Nanobody mutations against a Lactobacillus substrate-binding domain-containing protein

Target sequence: MGRKKKIIIIAGAKEDYYPISDRIKGMIRVFNTFDSKFDLRSLSASDSIIAKKIAILQFLKDDKYDAICCTDDITALLAKECADYLGKVPLITGFDGSHLIQSLFPNLISARQHTKEIAELMCDLLLRQINDPSVSLESVYTLPVSLINQN

Starting nanobody, numbered sequentially along its chain: QVQLQESGGGLVQAGGSLRLSCAASEHTSSINAMGWFRQAPGKEREFVAAIIWLVDSPYYADSVKGRFTISRDNAKRTQYLQMSSLKPEDTAVYYCAAATGDIRLSYADDYDYWGQGTQVTVSS

Predicted complex (target, then binder):
């Protein structure tokens, strides 16, 4: 049976949050490249956890999704709880690689930012400027992320 | 229900510009994308451009990249297609479309609502 796979993107906040918007655009670029069908829904960052769960249940109840792509690990955890309640087992991905969320959702596929190394670089660049105001710094510095996949 | 109303079509000389507008009669939180398709006489309807509503993210057919710009005004529930450097080959009826479910952006069958179309004619 050639049932088409269904994908939903769940944004943990409205699109005007820059990191969230870029994560969504990246997902859409990939799905569009592979002609994959996708749905897109967002949560309100100010909503209570209960209100967010009710919204996610609404997103999931009327459709069967094979994958849920979340813009952040907290949204991914809520989506897992809602899917479990509905008796569904989609693949779920997040973003942040939060150690706390990983302990609660060990199989979550997520991208981990190395926040300590980011802070170290920022402070190093600041000290270079303080010590030599004429120093020439790059306009963009790139640090790697890690993909966390314990499946 | 979403009703779509296009405007802005007309006759223009090659190299000229036109701006198409498409207003939605009712804004719902379920619109995932809005787009433009066009159909020339004797040809199949072809994808022109789409915008992912939530993130204001545009996508274009290769034939119009660099010449056309799609945008939105969320408060007015309106999308726009700014067409520049128009060619006679751009002559077609242009249709506004909206999708409320899962979608492949360039696939007309995935769009749930359609406008009546507006004629764009580019003379040489």

All structures and binding outcomes described here were computed, and none was measured.

1. Variant D102E+I103L had far higher predicted affinity than the starting nanobody, which lacked a reliable binding pose. In CDR3, E102 lay against target K37 and D39, while L103 packed on target F38 and made a backbone-to-backbone hydrogen bond with it. Pairing with this target strand probably helped anchor the loop, although neither mutation could be credited alone. This became the best design so far.

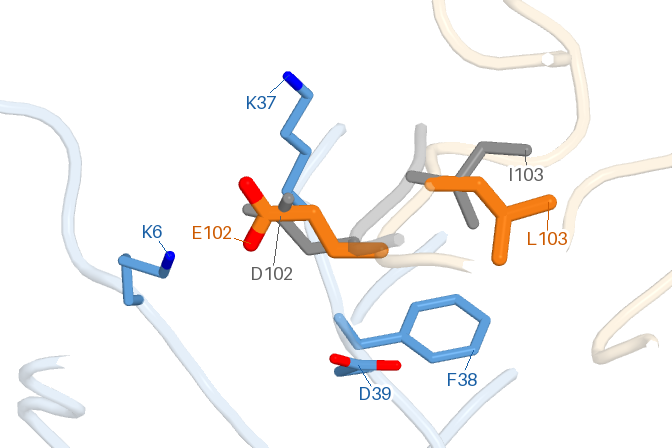
D102E+I103L beside target K6, K37, F38 and D39, with old side chains gray, new ones orange and target residues blue. In every panel, a dashed line is a polar contact in that particular model; the text follows the consensus of the predictions, so the two can differ.

2. With V55Y+E102H+L105S, the best design so far was predicted to remain much the better binder. No dependable pose emerged. V55 in CDR2 had rested on S21, I24 and K25 of the target helix, and L105 on target N32 and F38. Tyrosine may have crowded the first site and serine underfilled the second, while the effect of histidine was unclear.

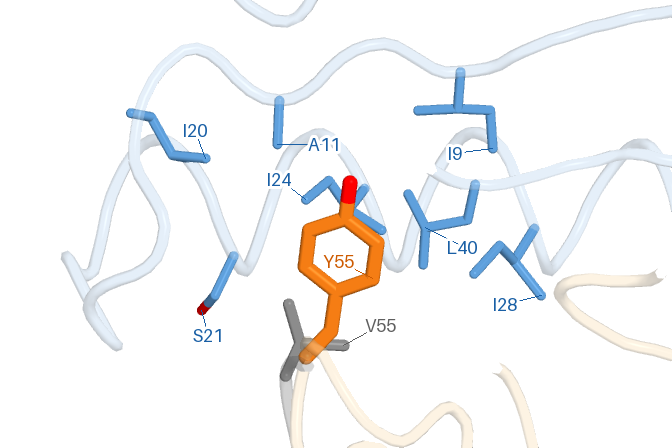
V55Y overlaid on the earlier design's pose, near target S21, I24 and I28.

3. The modelled interface after I52L+D110S was plausibly far less stable, and the nanobody's placement became uncertain. I52 in CDR2 had spanned target I28 and F38, and D110 in CDR3 had formed a salt bridge with target K37. Leucine branches differently from isoleucine and serine carries no charge, so either contact might have suffered.

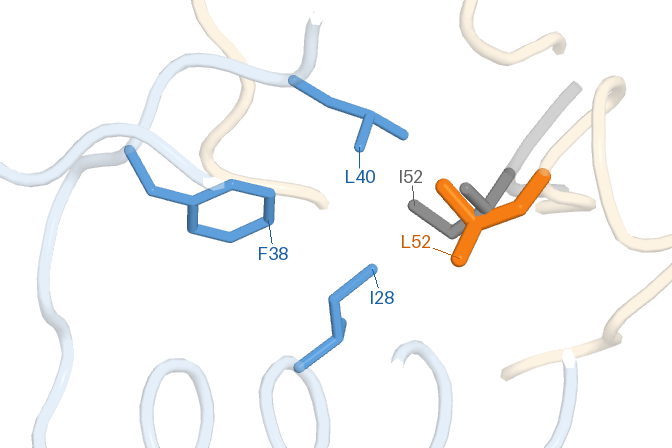
I52L beside target I28, F38 and L40.

4. Variant I52T+L103M had far lower predicted affinity than the best design so far and no convincing pose. Both original side chains had touched target F38. Threonine put a hydroxyl into a nonpolar contact and methionine added flexibility, which together may have loosened the packing around that ring.

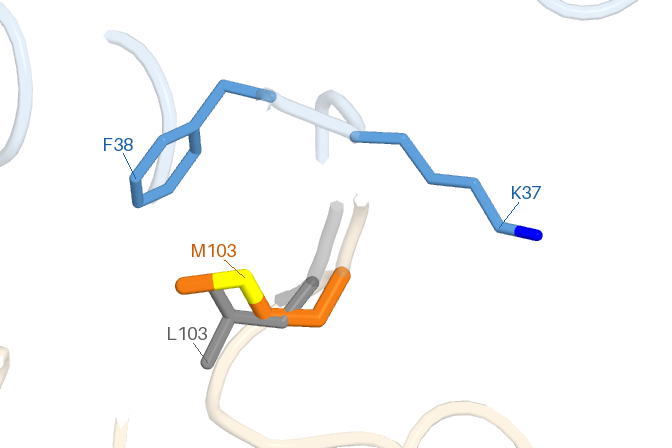
L103M beside target K37 and F38.

5. With I52L+L103I+A108S, the best design so far was expected to stay well ahead as a binder. The pose was again unresolved. A108 had made no persistent target contact, whereas the other two mutations reshaped side chains on target F38. Their mass and hydrophobicity were unchanged, suggesting that shape mattered there.

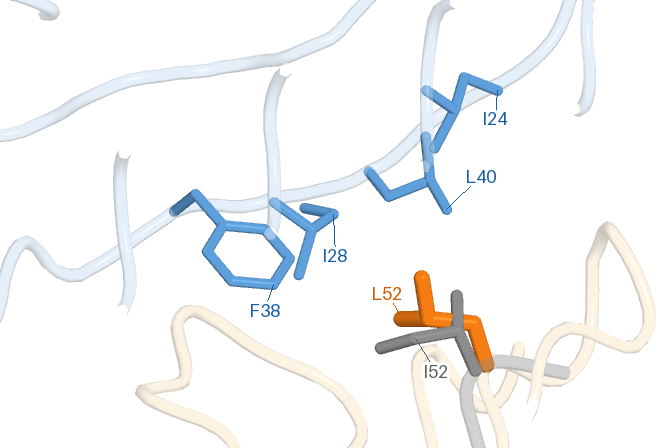
I52L among target I24, I28, F38 and L40.

6. The computed interface after S57P+Y107D+D110S was plausibly much less stable, with no reliable pose. S57 had touched target K25, Y107 had hydrogen-bonded to target D35, and D110 had paired with target K37. Proline could have strained CDR2, aspartate could have repelled D35, and serine could not supply the salt bridge.

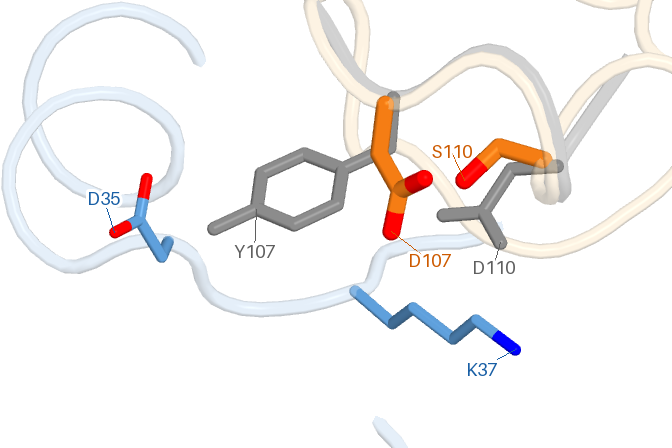
Y107D+D110S overlaid on the earlier design's pose, near target D35 and K37.

7. Variant L54R+G101W had far lower predicted affinity and could not be placed with certainty. L54 in CDR2 had packed on target L40 and S42, while G101 in CDR3 had only grazed target F38 and D39. A charge beside L40 may have been unfavorable, and tryptophan may have needed more room than the glycine site offered.

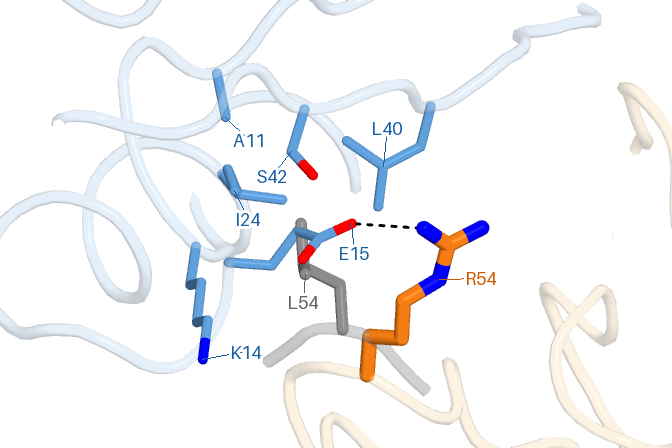
L54R near target K14, E15, L40 and S42.

8. With N32I+E102A+S106R, the best design so far was predicted to be outperformed. R106, replacing a serine without lasting contacts, formed a salt bridge with target D35 and hydrogen bonds to target N32, including its backbone. A102 touched target K6 as well as K37 and D39, and removing the acid may have eased repulsion from D39. In CDR1, I32 packed on target D39, giving up the asparagine's hydrogen bond to it and contact with target L40. Y107 also lost its hydrogen bond to D35. All three mutations were carried forward.

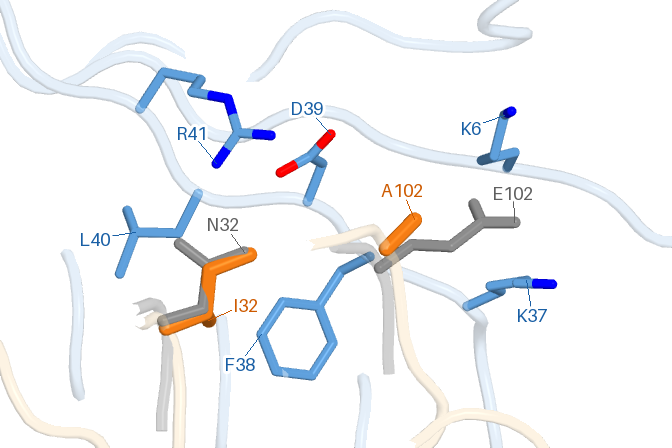
E102A+N32I beside target K6, K37, D39 and L40.

9. The modelled interface after G101Y+R104E+L105V was plausibly far less stable, and no clear pose survived. R104 had lain along target loop residues D35, S36 and K37. Glutamate removed the like charge near K37 but brought one toward D35. Bulk at position 101 or a shorter reach from 105 to target N32 and F38 could equally have been responsible.

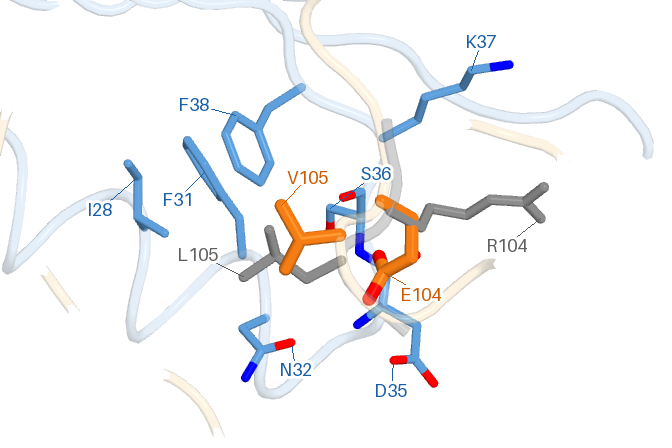
R104E+L105V overlaid on the earlier design's pose, near target N32, D35, K37 and F38.

10. Variant L103I+R104K+Y107D had lower predicted affinity than the best design so far. I103 kept both the backbone bond and the packing with target F38. K104 still touched target D35 and K37, but lost S36 and lay near the like-charged target K4. D107 left D35, and R106 lost its salt bridge to that residue. The cost therefore seemed to arise around the target loop.

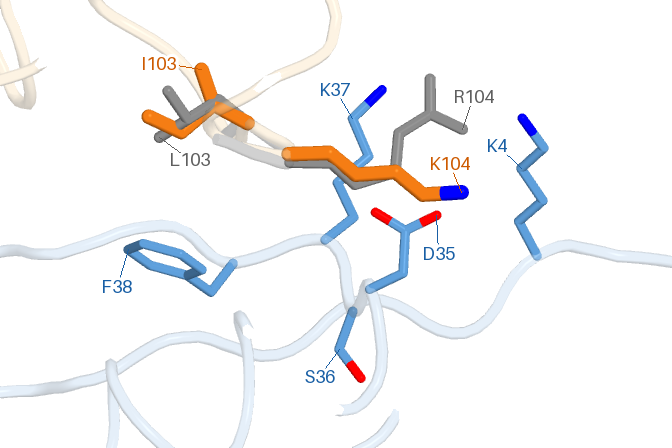
R104K+L103I beside target K4, D35, S36, K37 and F38.

11. With A102G+L103I+Y107R, the best design so far was expected to remain the better binder. R107 added a salt bridge to the tyrosine's packing on target D35, and I103 preserved the F38 contacts. G102 made a backbone hydrogen bond to target D39 but lost alanine's packing on K6, K37 and D39. That loss, or a floppier loop, may have outweighed the new bonds.

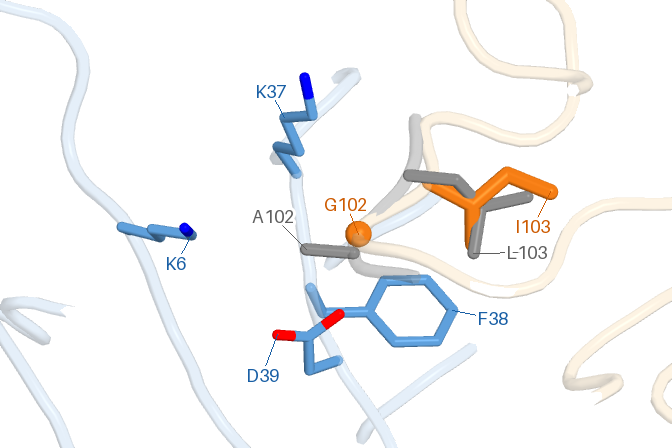
A102G+L103I beside target K6, K37, F38 and D39.

12. The computed interface after L54Q+S57Y+L105N was plausibly less stable. Q54 traded packing on target L40 for a hydrogen bond to target S42, and N105 traded packing on target N32 and F38 for one to N32. Y57 stayed against target K25. Elsewhere, Y107 regained its hydrogen bond to target D35, but R106 lost its bonds to N32 and A102 its contact with target K37. The new polar contacts apparently did not repay these losses.

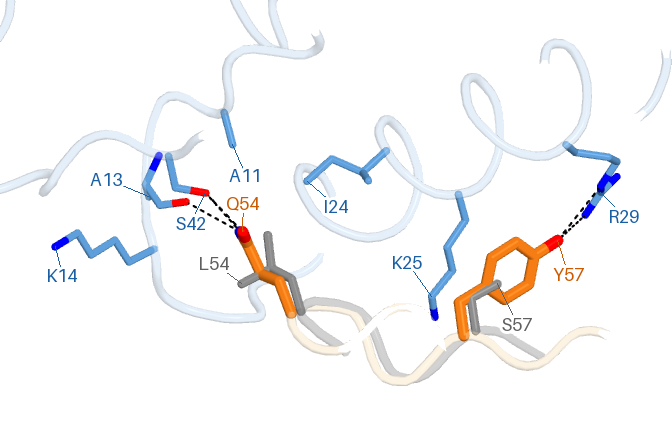
L54Q+S57Y near target I24, K25, R29 and S42.

13. Variant W53V+L54M+Y107R had higher predicted affinity than the best design so far. M54 reached target S42 as well as L40 while remaining nonpolar. R107 packed on target D35 and took over the salt bridge from R106. Neither residue at position 53 contacted the target consistently, so any effect there was probably indirect. Y107R had also appeared in design 11, so it did not guarantee a gain. The three mutations were retained together.

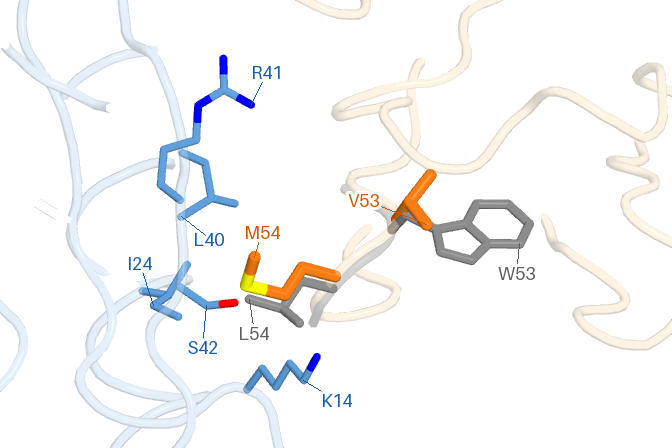
L54M+W53V near target L40, R41 and S42.

14. With S57Y+Y59N, the best design so far was predicted to be matched, and it was left unchanged. In CDR2, N59 exchanged the tyrosine's packing on target I28 for a hydrogen bond to target N32. Y57 extended from target K25 to I28, perhaps covering the helix surface that Y59 had vacated.

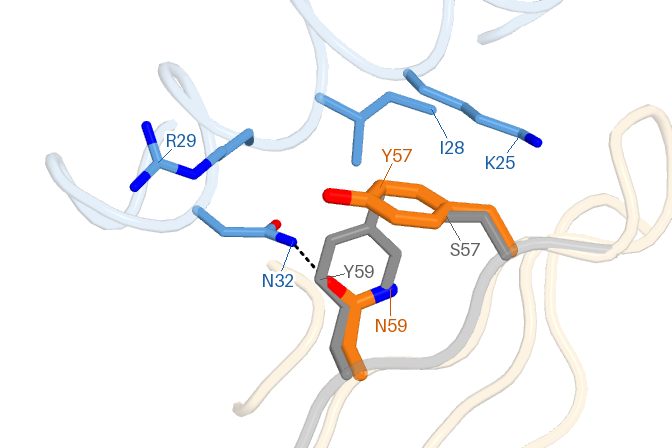
S57Y+Y59N beside target K25, I28, R29 and N32.

15. The modelled interface after T100A+L103F was plausibly as stable as before, and neither mutation was adopted. A100, like threonine, only brushed target R41, and F103 kept the backbone bond and packing with target F38. I52 lost contact with F38 and D110 lost its salt bridge to target K37. Meanwhile R104 packed on target K4 and was relieved of the nearby charge of K37, so gains and losses may have cancelled.

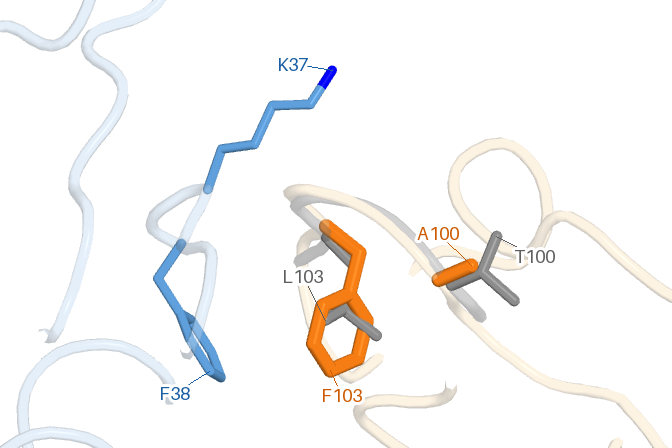
L103F+T100A, shown with target K37 and F38.

16. Variant L105V+D110Y had far lower predicted affinity and no trustworthy pose. Valine shortened the side chain that had covered target N32 and F38, and tyrosine removed the charge that had paired with target K37. Design 15 had tolerated losing that salt bridge, so poorer packing or tyrosine's bulk may have mattered more.

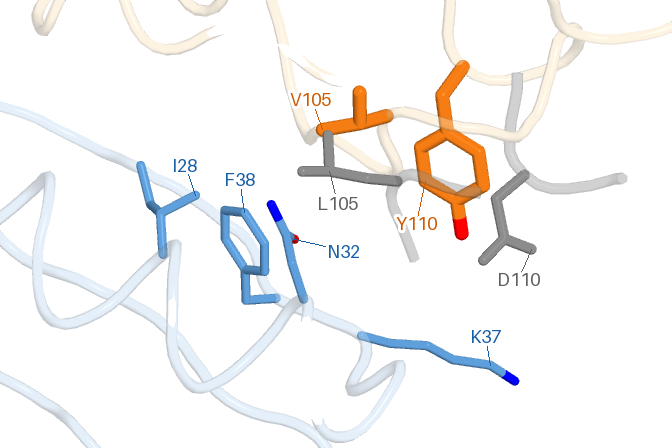
L105V+D110Y near target I28, N32, K37 and F38.

Design 13 was the best overall, with a confidently modelled interface and far stronger predicted binding than the starting nanobody, from which it differed by N32I+W53V+L54M+D102A+I103L+S106R+Y107R.

Final sequence: QVQLQESGGGLVQAGGSLRLSCAASEHTSSIIAMGWFRQAPGKEREFVAAIIVMVDSPYYADSVKGRFTISRDNAKRTQYLQMSSLKPEDTAVYYCAAATGALRLRRADDYDYWGQGTQVTVSS

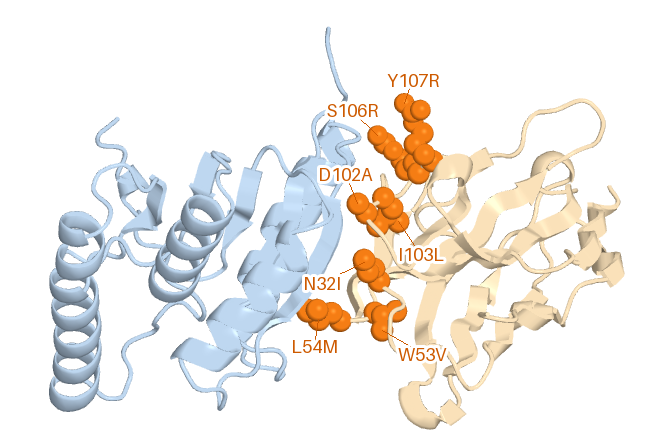
The final complex, with the target pale blue, the nanobody pale orange and side chains that differ from the start as orange spheres.

The predictions favored a nonpolar core around target F38, I28 and L40, supplied by nanobody I52, L103, L105 and M54, with V55 against the helix. Position 103 paired its backbone with F38 and accommodated leucine or phenylalanine. Small residues suited the neighboring positions, glycine at 101 and alanine at 102. Around this core, the favored design placed R104 along the target loop, R106 at target N32, R107 at target D35 and D110 opposite target K37.

The predictions disfavored designs that replaced I52, L105 or D110, put aromatic rings at 55 or 101, made 54 polar or charged, or brought acids toward target D35. Because mutations always came in groups, these preferences remained inferences about individual positions.